Nanobody variants against a Ruminococcus phage tail tube protein

The target is a phage tail tube protein from Ruminococcus: MTKKSYGRLILGGHDFQVKDCGMTKFYIFDNDEDIDEERDIITKTVSMEVSFEKGSFDNEEITPRLNINEFPTGKTTLSEMIGMEFEVSSIKEAFEREDTLYVFEHEPLVNYKWSIIGVEDNLVHVKISGTAITDGYSKPPKTAVFEGEFWLAH

The starting binder is a nanobody, numbered sequentially along its chain: EVQLVESGGGVVQPGRSLRLSCAASGFTFSEYSMHWVRQAPGKGLEWIGNINFFGSTNYNPSLKSLVTISRDDSTNTLYLQMNSLRAEDTAIYYCARTKGRGFSYGMRNLVYWGKGTLVTVSS

Computed backbone of the complex, before any changes:
């Protein structure tokens, strides 16, 4: 039997396993702009929320959670989305989008890229990398590089 | 068109509990995170919390022990349960929705609002 694997997050060198739960999911919605504009073709948006198992960071126990809000795809099917890449290159954009990683508080991401790699057995395979705020109260805020690879129900 | 209609406000005695409702229409309720916000007389808006379209909740830390947000997707209704009410909980209570779907925290992206329901906590 193939080992069930949902992936992991590496945050500043610390490993957190993806938690298979109802708050770990890839989302595909009808694009509201297409609906509001009454377009002939209603394309899809994509987003994800990923919860992780408890782990250690900076001598504290944390339960991270990643939220990446909707991106328009211009596509109507998931298979057409394979190979797509999405990027937010500034903390201002991530803040406005509410793209966050919870470490000790809900904090905006500093920047990130993510890609839809494929679809396997009804799981969407995604990769993400970027920079997260790990302590927003420090002056300047503390940050860490992160990377993740996830297999998400949809 | 998006419509949000709050109900359940009124005059209540300190120490009592109250449940507010928000009836939603004009959109697919089950796909959106929904929020409660309040405004006390002469004060600014205060975010109470939200509930994601999955049922997970986030609360203003100053209120988290006093309130519970829930939703019923089969009736397109958002609820706010408030316990141990105090005079300082007197406010107009609004339900609100973000522009788009997804995770939201705080009031920054709330663009659809109900007219509010007044709660007065008075002996």
């Amino acid at each position: 039997m193939t080992k069930k694997s949902y992936g992991r997050l590496i945050l500043g060198g610390h490993d957190f396993q993806v938690k298979d739960c109802g708050m770990t999911k890839f989302y595909i919605f009808d694009n509201d702009e297409d609906i509001d504009e009454e377009r002939d073709i209603i394309t899809k948006t994509v987003s994800m929320e990923v919860s992780f198992e408890k782990g250690s960071f900076d001598n504290e126990e944390i339960t991270p959670r990643l939220n990446i809000n909707e991106f328009p795809t211009g596509k109507t099917t998931l298979s057409e989305m394979i190979g797509m890449e999405f990027e937010v290159s500034s903390i201002k954009e991530a803040f406005e989008r509410e793209d966050t990683l919870y470490v000790f508080e809900h904090e905006p991401l500093v920047n990130y890229k993510w890609s839809i790699i494929g679809v396997e057995d009804n799981l969407v395979h995604v990769k993400i990398s970027g920079t997260a705020i790990t302590d927003g109260y420090s002056k300047p805020p503390k940050t860490a590089v992160f990377e993740g690879e996830f297999w998400l129900a949809h | 068109e998006v419509q949000l209609v709050e109900s359940g406000g009124g005059v209540v005695q300190p120490g009592r509990s109250l449940r507010l409702s928000c009836a939603a229409s004009g959109f697919t309720f089950s796909e959106y995170s929904m929020h409660w916000v309040r405004q006390a007389p002469g004060k600014g808006l205060e975010w109470i919390g939200n509930i994601n379209f999955f049922g997970s909740t986030n609360y203003n830390p100053s209120l988290k022990s006093l309130v519970t947000i829930s939703r019923d997707d089969s009736t397109n209704t958002l609820y706010l349960q408030m316990n141990s009410l105090r005079a300082e909980d007197t406010a107009i209570y609004y339900c609100a929705r973000t522009k788009g779907r997804g995770f939201s925290y705080g009031m920054r992206n709330l663009v659809y609002w109900g007219k509010g329901t007044l709660v007065t906590v008075s002996s």

All structures and binding outcomes here are computational predictions, and none has been measured.

What does Phe54His do in the binder's CDR2 loop? It is expected to help. Phenylalanine rests against the target's Tyr27 and Glu49, whereas histidine lies against Met23 and Glu49 and hydrogen bonds to the latter. A smaller, more polar side chain may suit this spot beside an acid. The variant becomes the template, the design on which further substitutions are made.

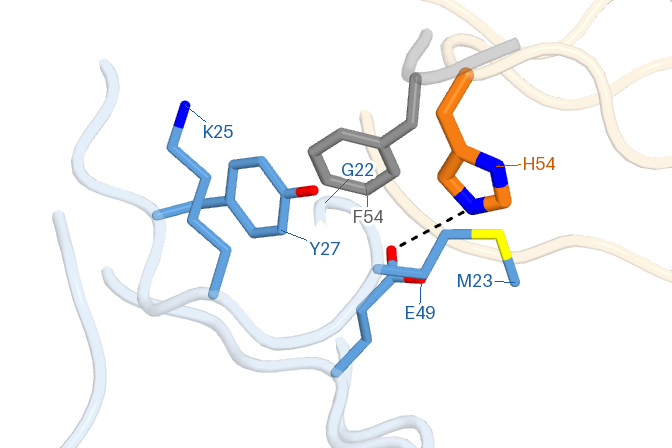
Phe54His, with the old side chain in gray, the new in orange and target residues including Met23, Tyr27 and Glu49 in blue. Dashes in these pictures mark polar contacts in a single prediction; the description keeps to bonds found in a majority of the models.

How about Asn52Tyr, in the same loop? It is predicted to be harmless, but brings no gain. Asparagine has no lasting contact with the target, and tyrosine only grazes its Glu49. Meanwhile, the binder's Phe103 trades packing against target His106 for Tyr27 and Glu49. The template keeps Asn52.

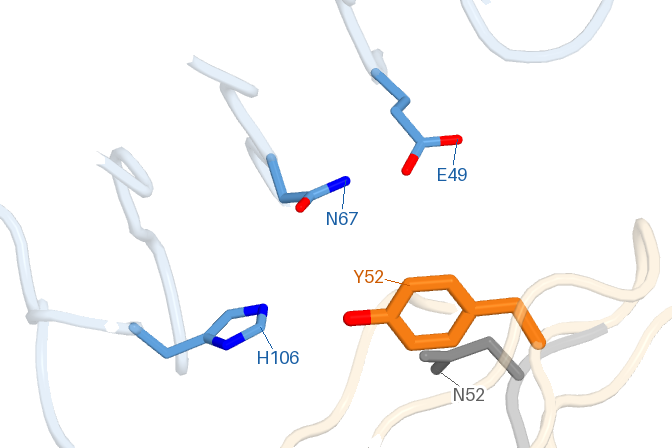
Asn52Tyr with the target's Glu49, Asn67 and His106.

What happens with Gly106Lys + Asn109Lys in CDR3? The pair is expected to hurt badly and is set aside. In the template, Gly106 makes no steady target contact, while Asn109 hydrogen bonds to the target's Glu98 and the backbone of Glu96. The variant cannot be placed reliably on the target. Lost bonds or added bulk could be responsible, but neither substitution can be singled out.

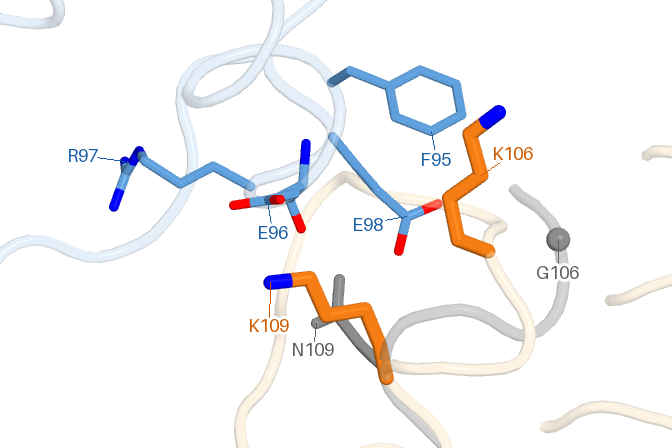
Gly106Lys + Asn109Lys laid onto the template's pose, with target residues Phe95 through Glu98.

And Glu31Lys + Ser104Gly? This variant is predicted to be very harmful, so the template stands. The binder's Glu31, in CDR1, lies against target Phe29, and its Ser104, in CDR3, hydrogen bonds to target Glu98. One substitution reverses a charge and the other removes a hydroxyl, but with no trustworthy model of the complex, their separate effects are unknown.

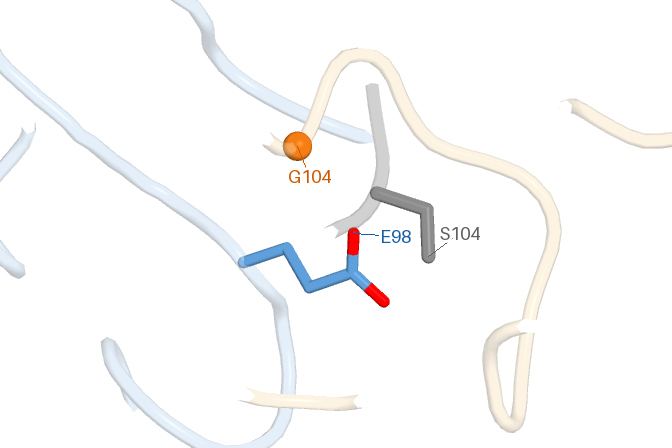
Ser104Gly with the target's Glu98.

What does Arg101Met do to the design? It is expected to hurt severely and is not kept. Arg101, in CDR3, forms salt bridges with the target's Asp32 and Glu70, packs against Phe29 and hydrogen bonds to the backbone of Asp30. Methionine offers length without the charge or side-chain hydrogen bond donors, which probably explains why the variant finds no convincing position on the target.

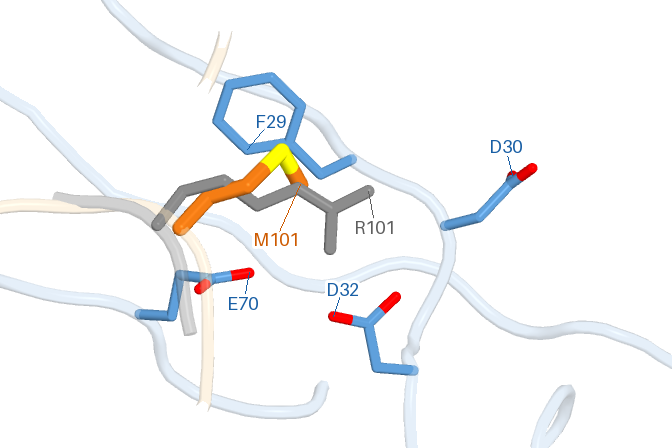
Arg101Met laid onto the template's pose, with the target's Phe29, Asp30, Asp32 and Glu70.

How does Asn52Tyr + Ser104Tyr fare? The combination is predicted to be helpful. Position 104 exchanges its hydrogen bond to target Glu98 for packing against Glu98 and Asn69. Tyr52 makes no steady target contact, and the binder's Phe103 changes partners just as it does with Asn52Tyr alone. Since that substitution is neutral by itself, the gain likely comes from the broad ring of Tyr104. Both tyrosines join the template.

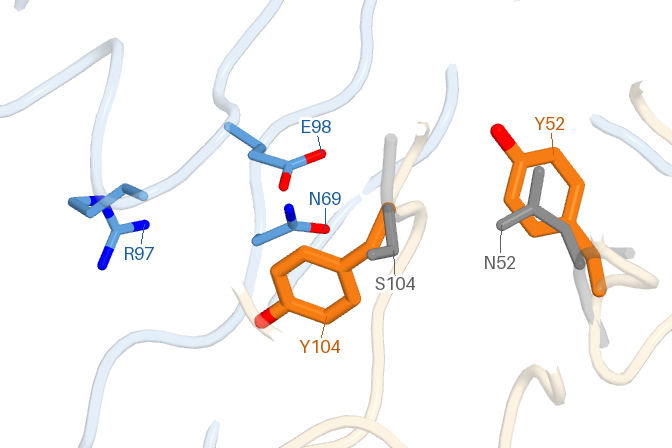
Asn52Tyr + Ser104Tyr with the target's Asn69, Arg97 and Glu98.

What follows from Asn109Asp? It is expected to hurt. Asparagine's hydrogen bonds to target Glu98 and the Glu96 backbone disappear, and a negative charge now sits near Glu98. Aspartate has nearly the same shape, so repulsion and the missing amide donor are the likely causes. Asn109 stays.

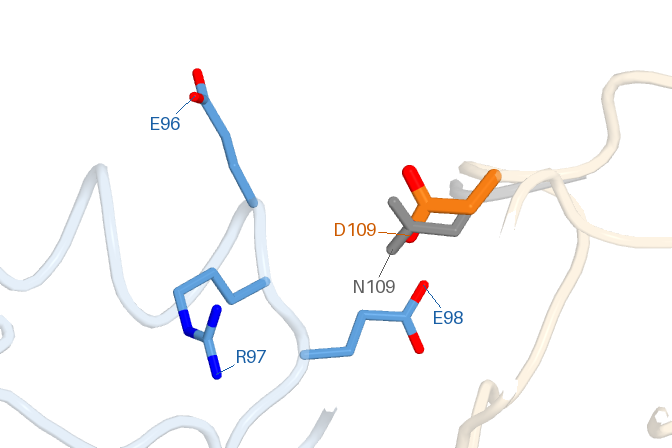
Asn109Asp with the target's Glu96, Arg97 and Glu98.

What about Phe103Val in CDR3? The substitution is predicted to be harmful. Valine still touches the target's Glu49 and Asn67, and its backbone keeps a hydrogen bond to Asn69 and adds one to Asn67. However, it no longer reaches target Tyr27. The aromatic packing seems worth more than the added bond, and the template retains phenylalanine.

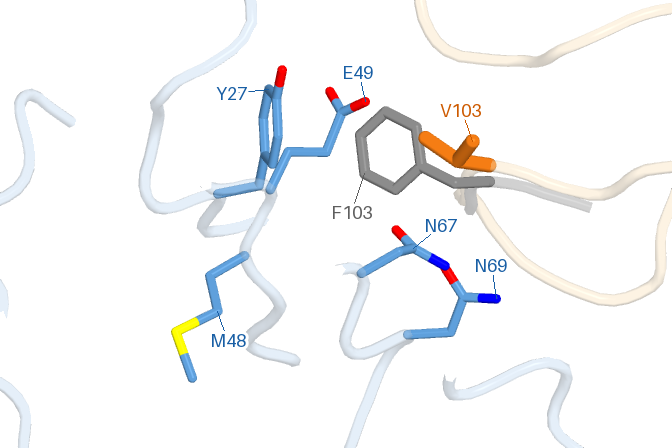
Phe103Val with the target's Tyr27, Met48, Glu49, Asn67 and Asn69.

Where does Asn58Ser + Asn109Gly lead? Together they are expected to hurt a great deal, and neither is kept. Asn58, in CDR2, only brushes target His106, while Asn109 bonds to target Glu96 and Glu98. Neither replacement holds a target contact, and the binder's Tyr104 also loses touch with Asn69. The change at 109 removes more interactions, though this pair cannot establish its share of the loss.

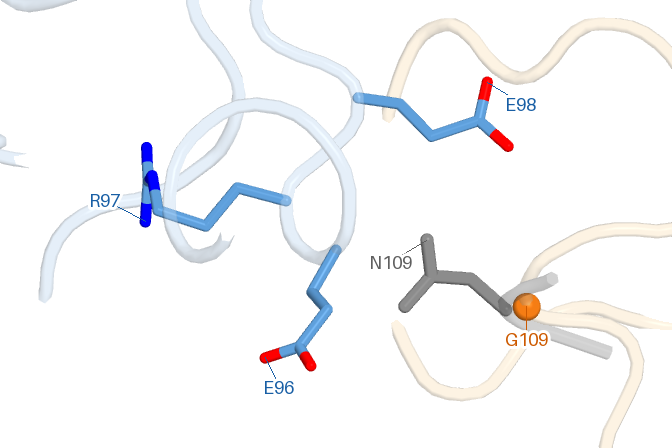
Asn109Gly with the target's Glu96, Arg97 and Glu98.

What if His54Gly removes that side chain altogether? This is expected to help. Histidine's hydrogen bond to target Glu49 goes, and glycine only skims Gly22, Met23 and Tyr27. However, the binder's Ser56 now bonds to Glu49, and its Phe103 gains packing against target Met48 and Ile68. Some contacts lapse, including the bond from binder Tyr32 to target Asp32. Extra room or backbone freedom may let the neighbors settle more favorably. Gly54 enters the template.

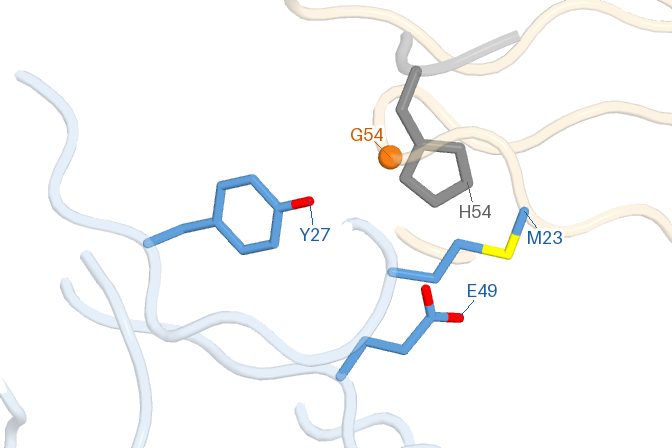
His54Gly with the target's Met23, Tyr27 and Glu49.

How does the design respond to Asn58Ala + Arg108Pro? The pair is predicted to be very harmful and is dropped. In the current template, Asn58 hydrogen bonds to target Arg65. Arg108, in CDR3, packs against target Phe95 and Glu98, bonding to the backbone of the former and making a salt bridge with the latter. Neither new side chain can form those bonds, and no dependable complex emerges to show which loss matters more.

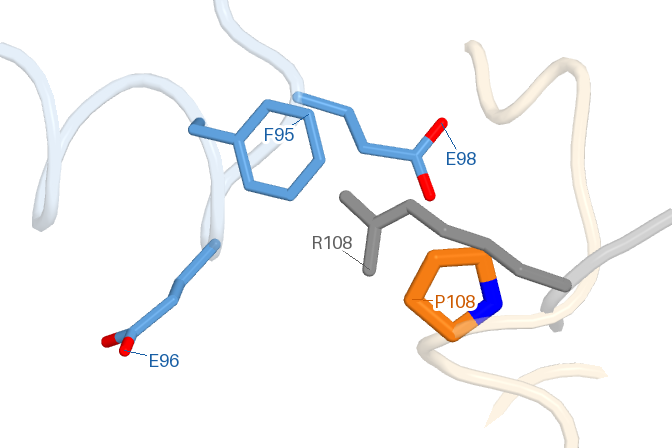
Arg108Pro with the target's Phe95, Glu96 and Glu98.

And Arg108Gln on its own? It is expected to hurt greatly. Glutamine manages a hydrogen bond to target Glu98, but gives up the salt bridge and the hold on Phe95. New packing elsewhere does not compensate. This single substitution suggests that arginine's charge and reach matter here, and Arg108 remains.

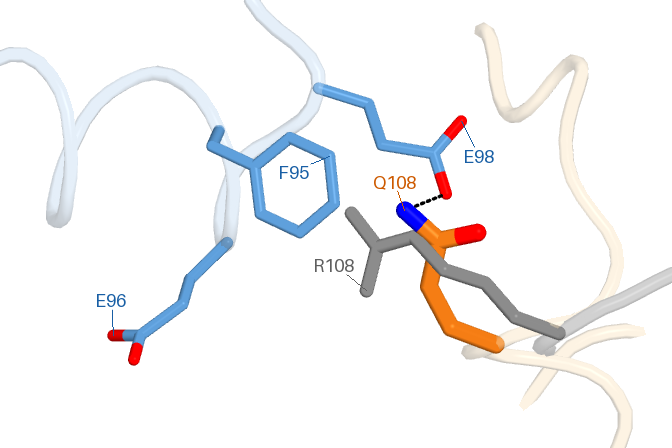
Arg108Gln with the target's Phe95, Glu96 and Glu98.

What does Gly54Arg bring? It is predicted to be highly harmful. Where glycine hardly meets the target, arginine lies against Met23 and forms a salt bridge with Glu49, but also approaches the positive Arg65. The binder's Ser56 and Asn58 lose their bonds to target Glu49 and Arg65, respectively. Repulsion and crowding plausibly outweigh the salt bridge, so glycine stays.

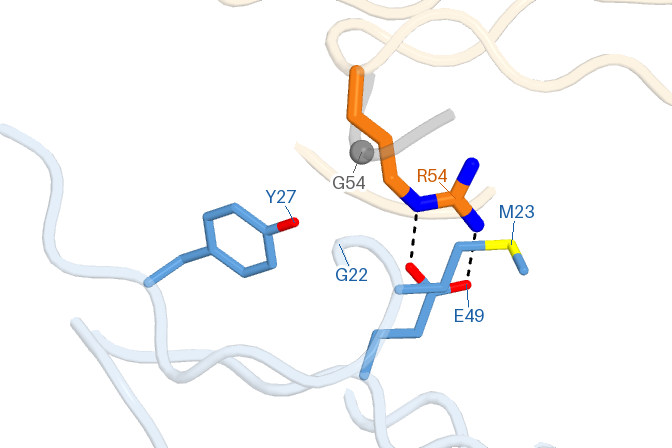
Gly54Arg with the target's Gly22, Met23, Tyr27 and Glu49.

How about Ser56Arg + Arg108Pro? This variant is expected to hurt substantially and is not carried forward. Serine's hydrogen bond to target Glu49 gives way to an arginine resting against Met23 and the like-charged Arg65. Pro108 barely reaches target Glu98, losing the salt bridge and the Phe95 contacts. Either substitution could account for the decline.

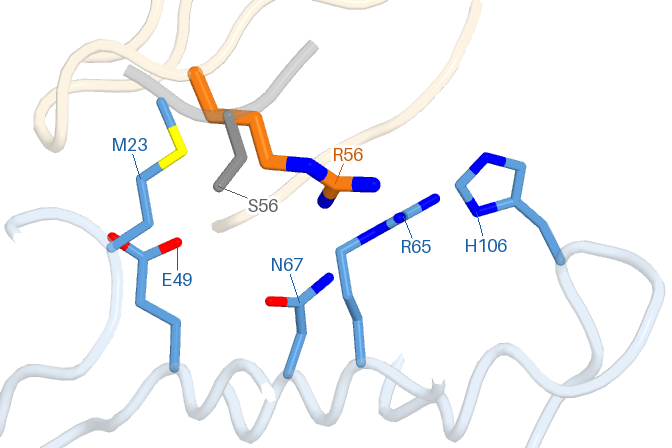
Ser56Arg with target residues including Met23, Glu49 and Arg65.

What is the effect of Phe53Gly in CDR2? It is predicted to be strongly harmful. The phenylalanine ring sits against the target's Tyr27 and Phe29, whereas glycine has no lasting contact, and the binder's Ser56 and Asn58 lose their hydrogen bonds as well. Unlike neighboring position 54, this one appears to need a side chain to cover the aromatic patch. Phe53 is retained.

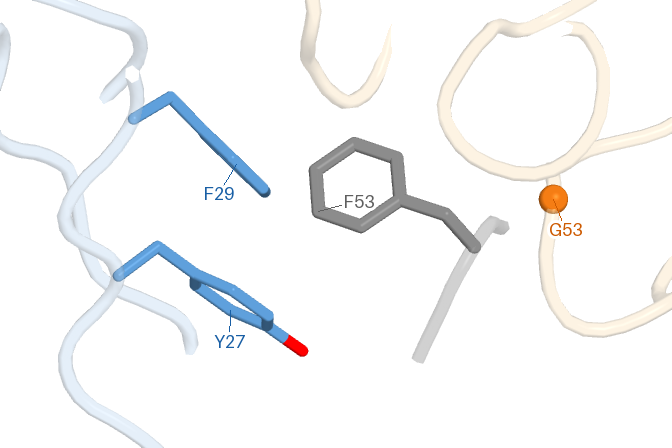
Phe53Gly with the target's Tyr27 and Phe29.

The best design in the series carries Asn52Tyr + Phe54Gly + Ser104Tyr and ranks far above the start in predicted binding. Its sequence is: EVQLVESGGGVVQPGRSLRLSCAASGFTFSEYSMHWVRQAPGKGLEWIGNIYFGGSTNYNPSLKSLVTISRDDSTNTLYLQMNSLRAEDTAIYYCARTKGRGFYYGMRNLVYWGKGTLVTVSS

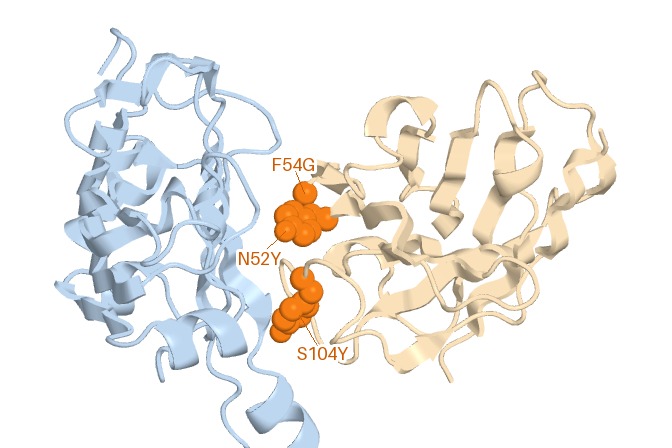
The final complex, with the target in pale blue, the binder in pale orange and side chains that differ from the start as orange spheres.

Against this target, the predictions favor a binder that meets the acidic residues with well-placed charges and hydrogen bond donors. That means arginine at 101 for the target's Asp32 and Glu70, arginine at 108 for its Glu98 and Phe95, and a neutral amide at 109 beside Glu98. They also favor aromatic rings: binder Phe53 against target Tyr27 and Phe29, Phe103 across the strands bearing Tyr27, Glu49 and Asn67, and Tyr104 against Glu98.

In CDR2, glycine is the preferred residue of those tried at 54, with polar Ser56 and Asn58 bonding to target Glu49 and Arg65, while position 52 accepts either asparagine or tyrosine. The predictions disfavor removing the rings at 53 or 103, neutralizing Arg101 or Arg108, placing an acid beside target Glu98, and bringing positive charge near target Arg65, even when it gains a salt bridge.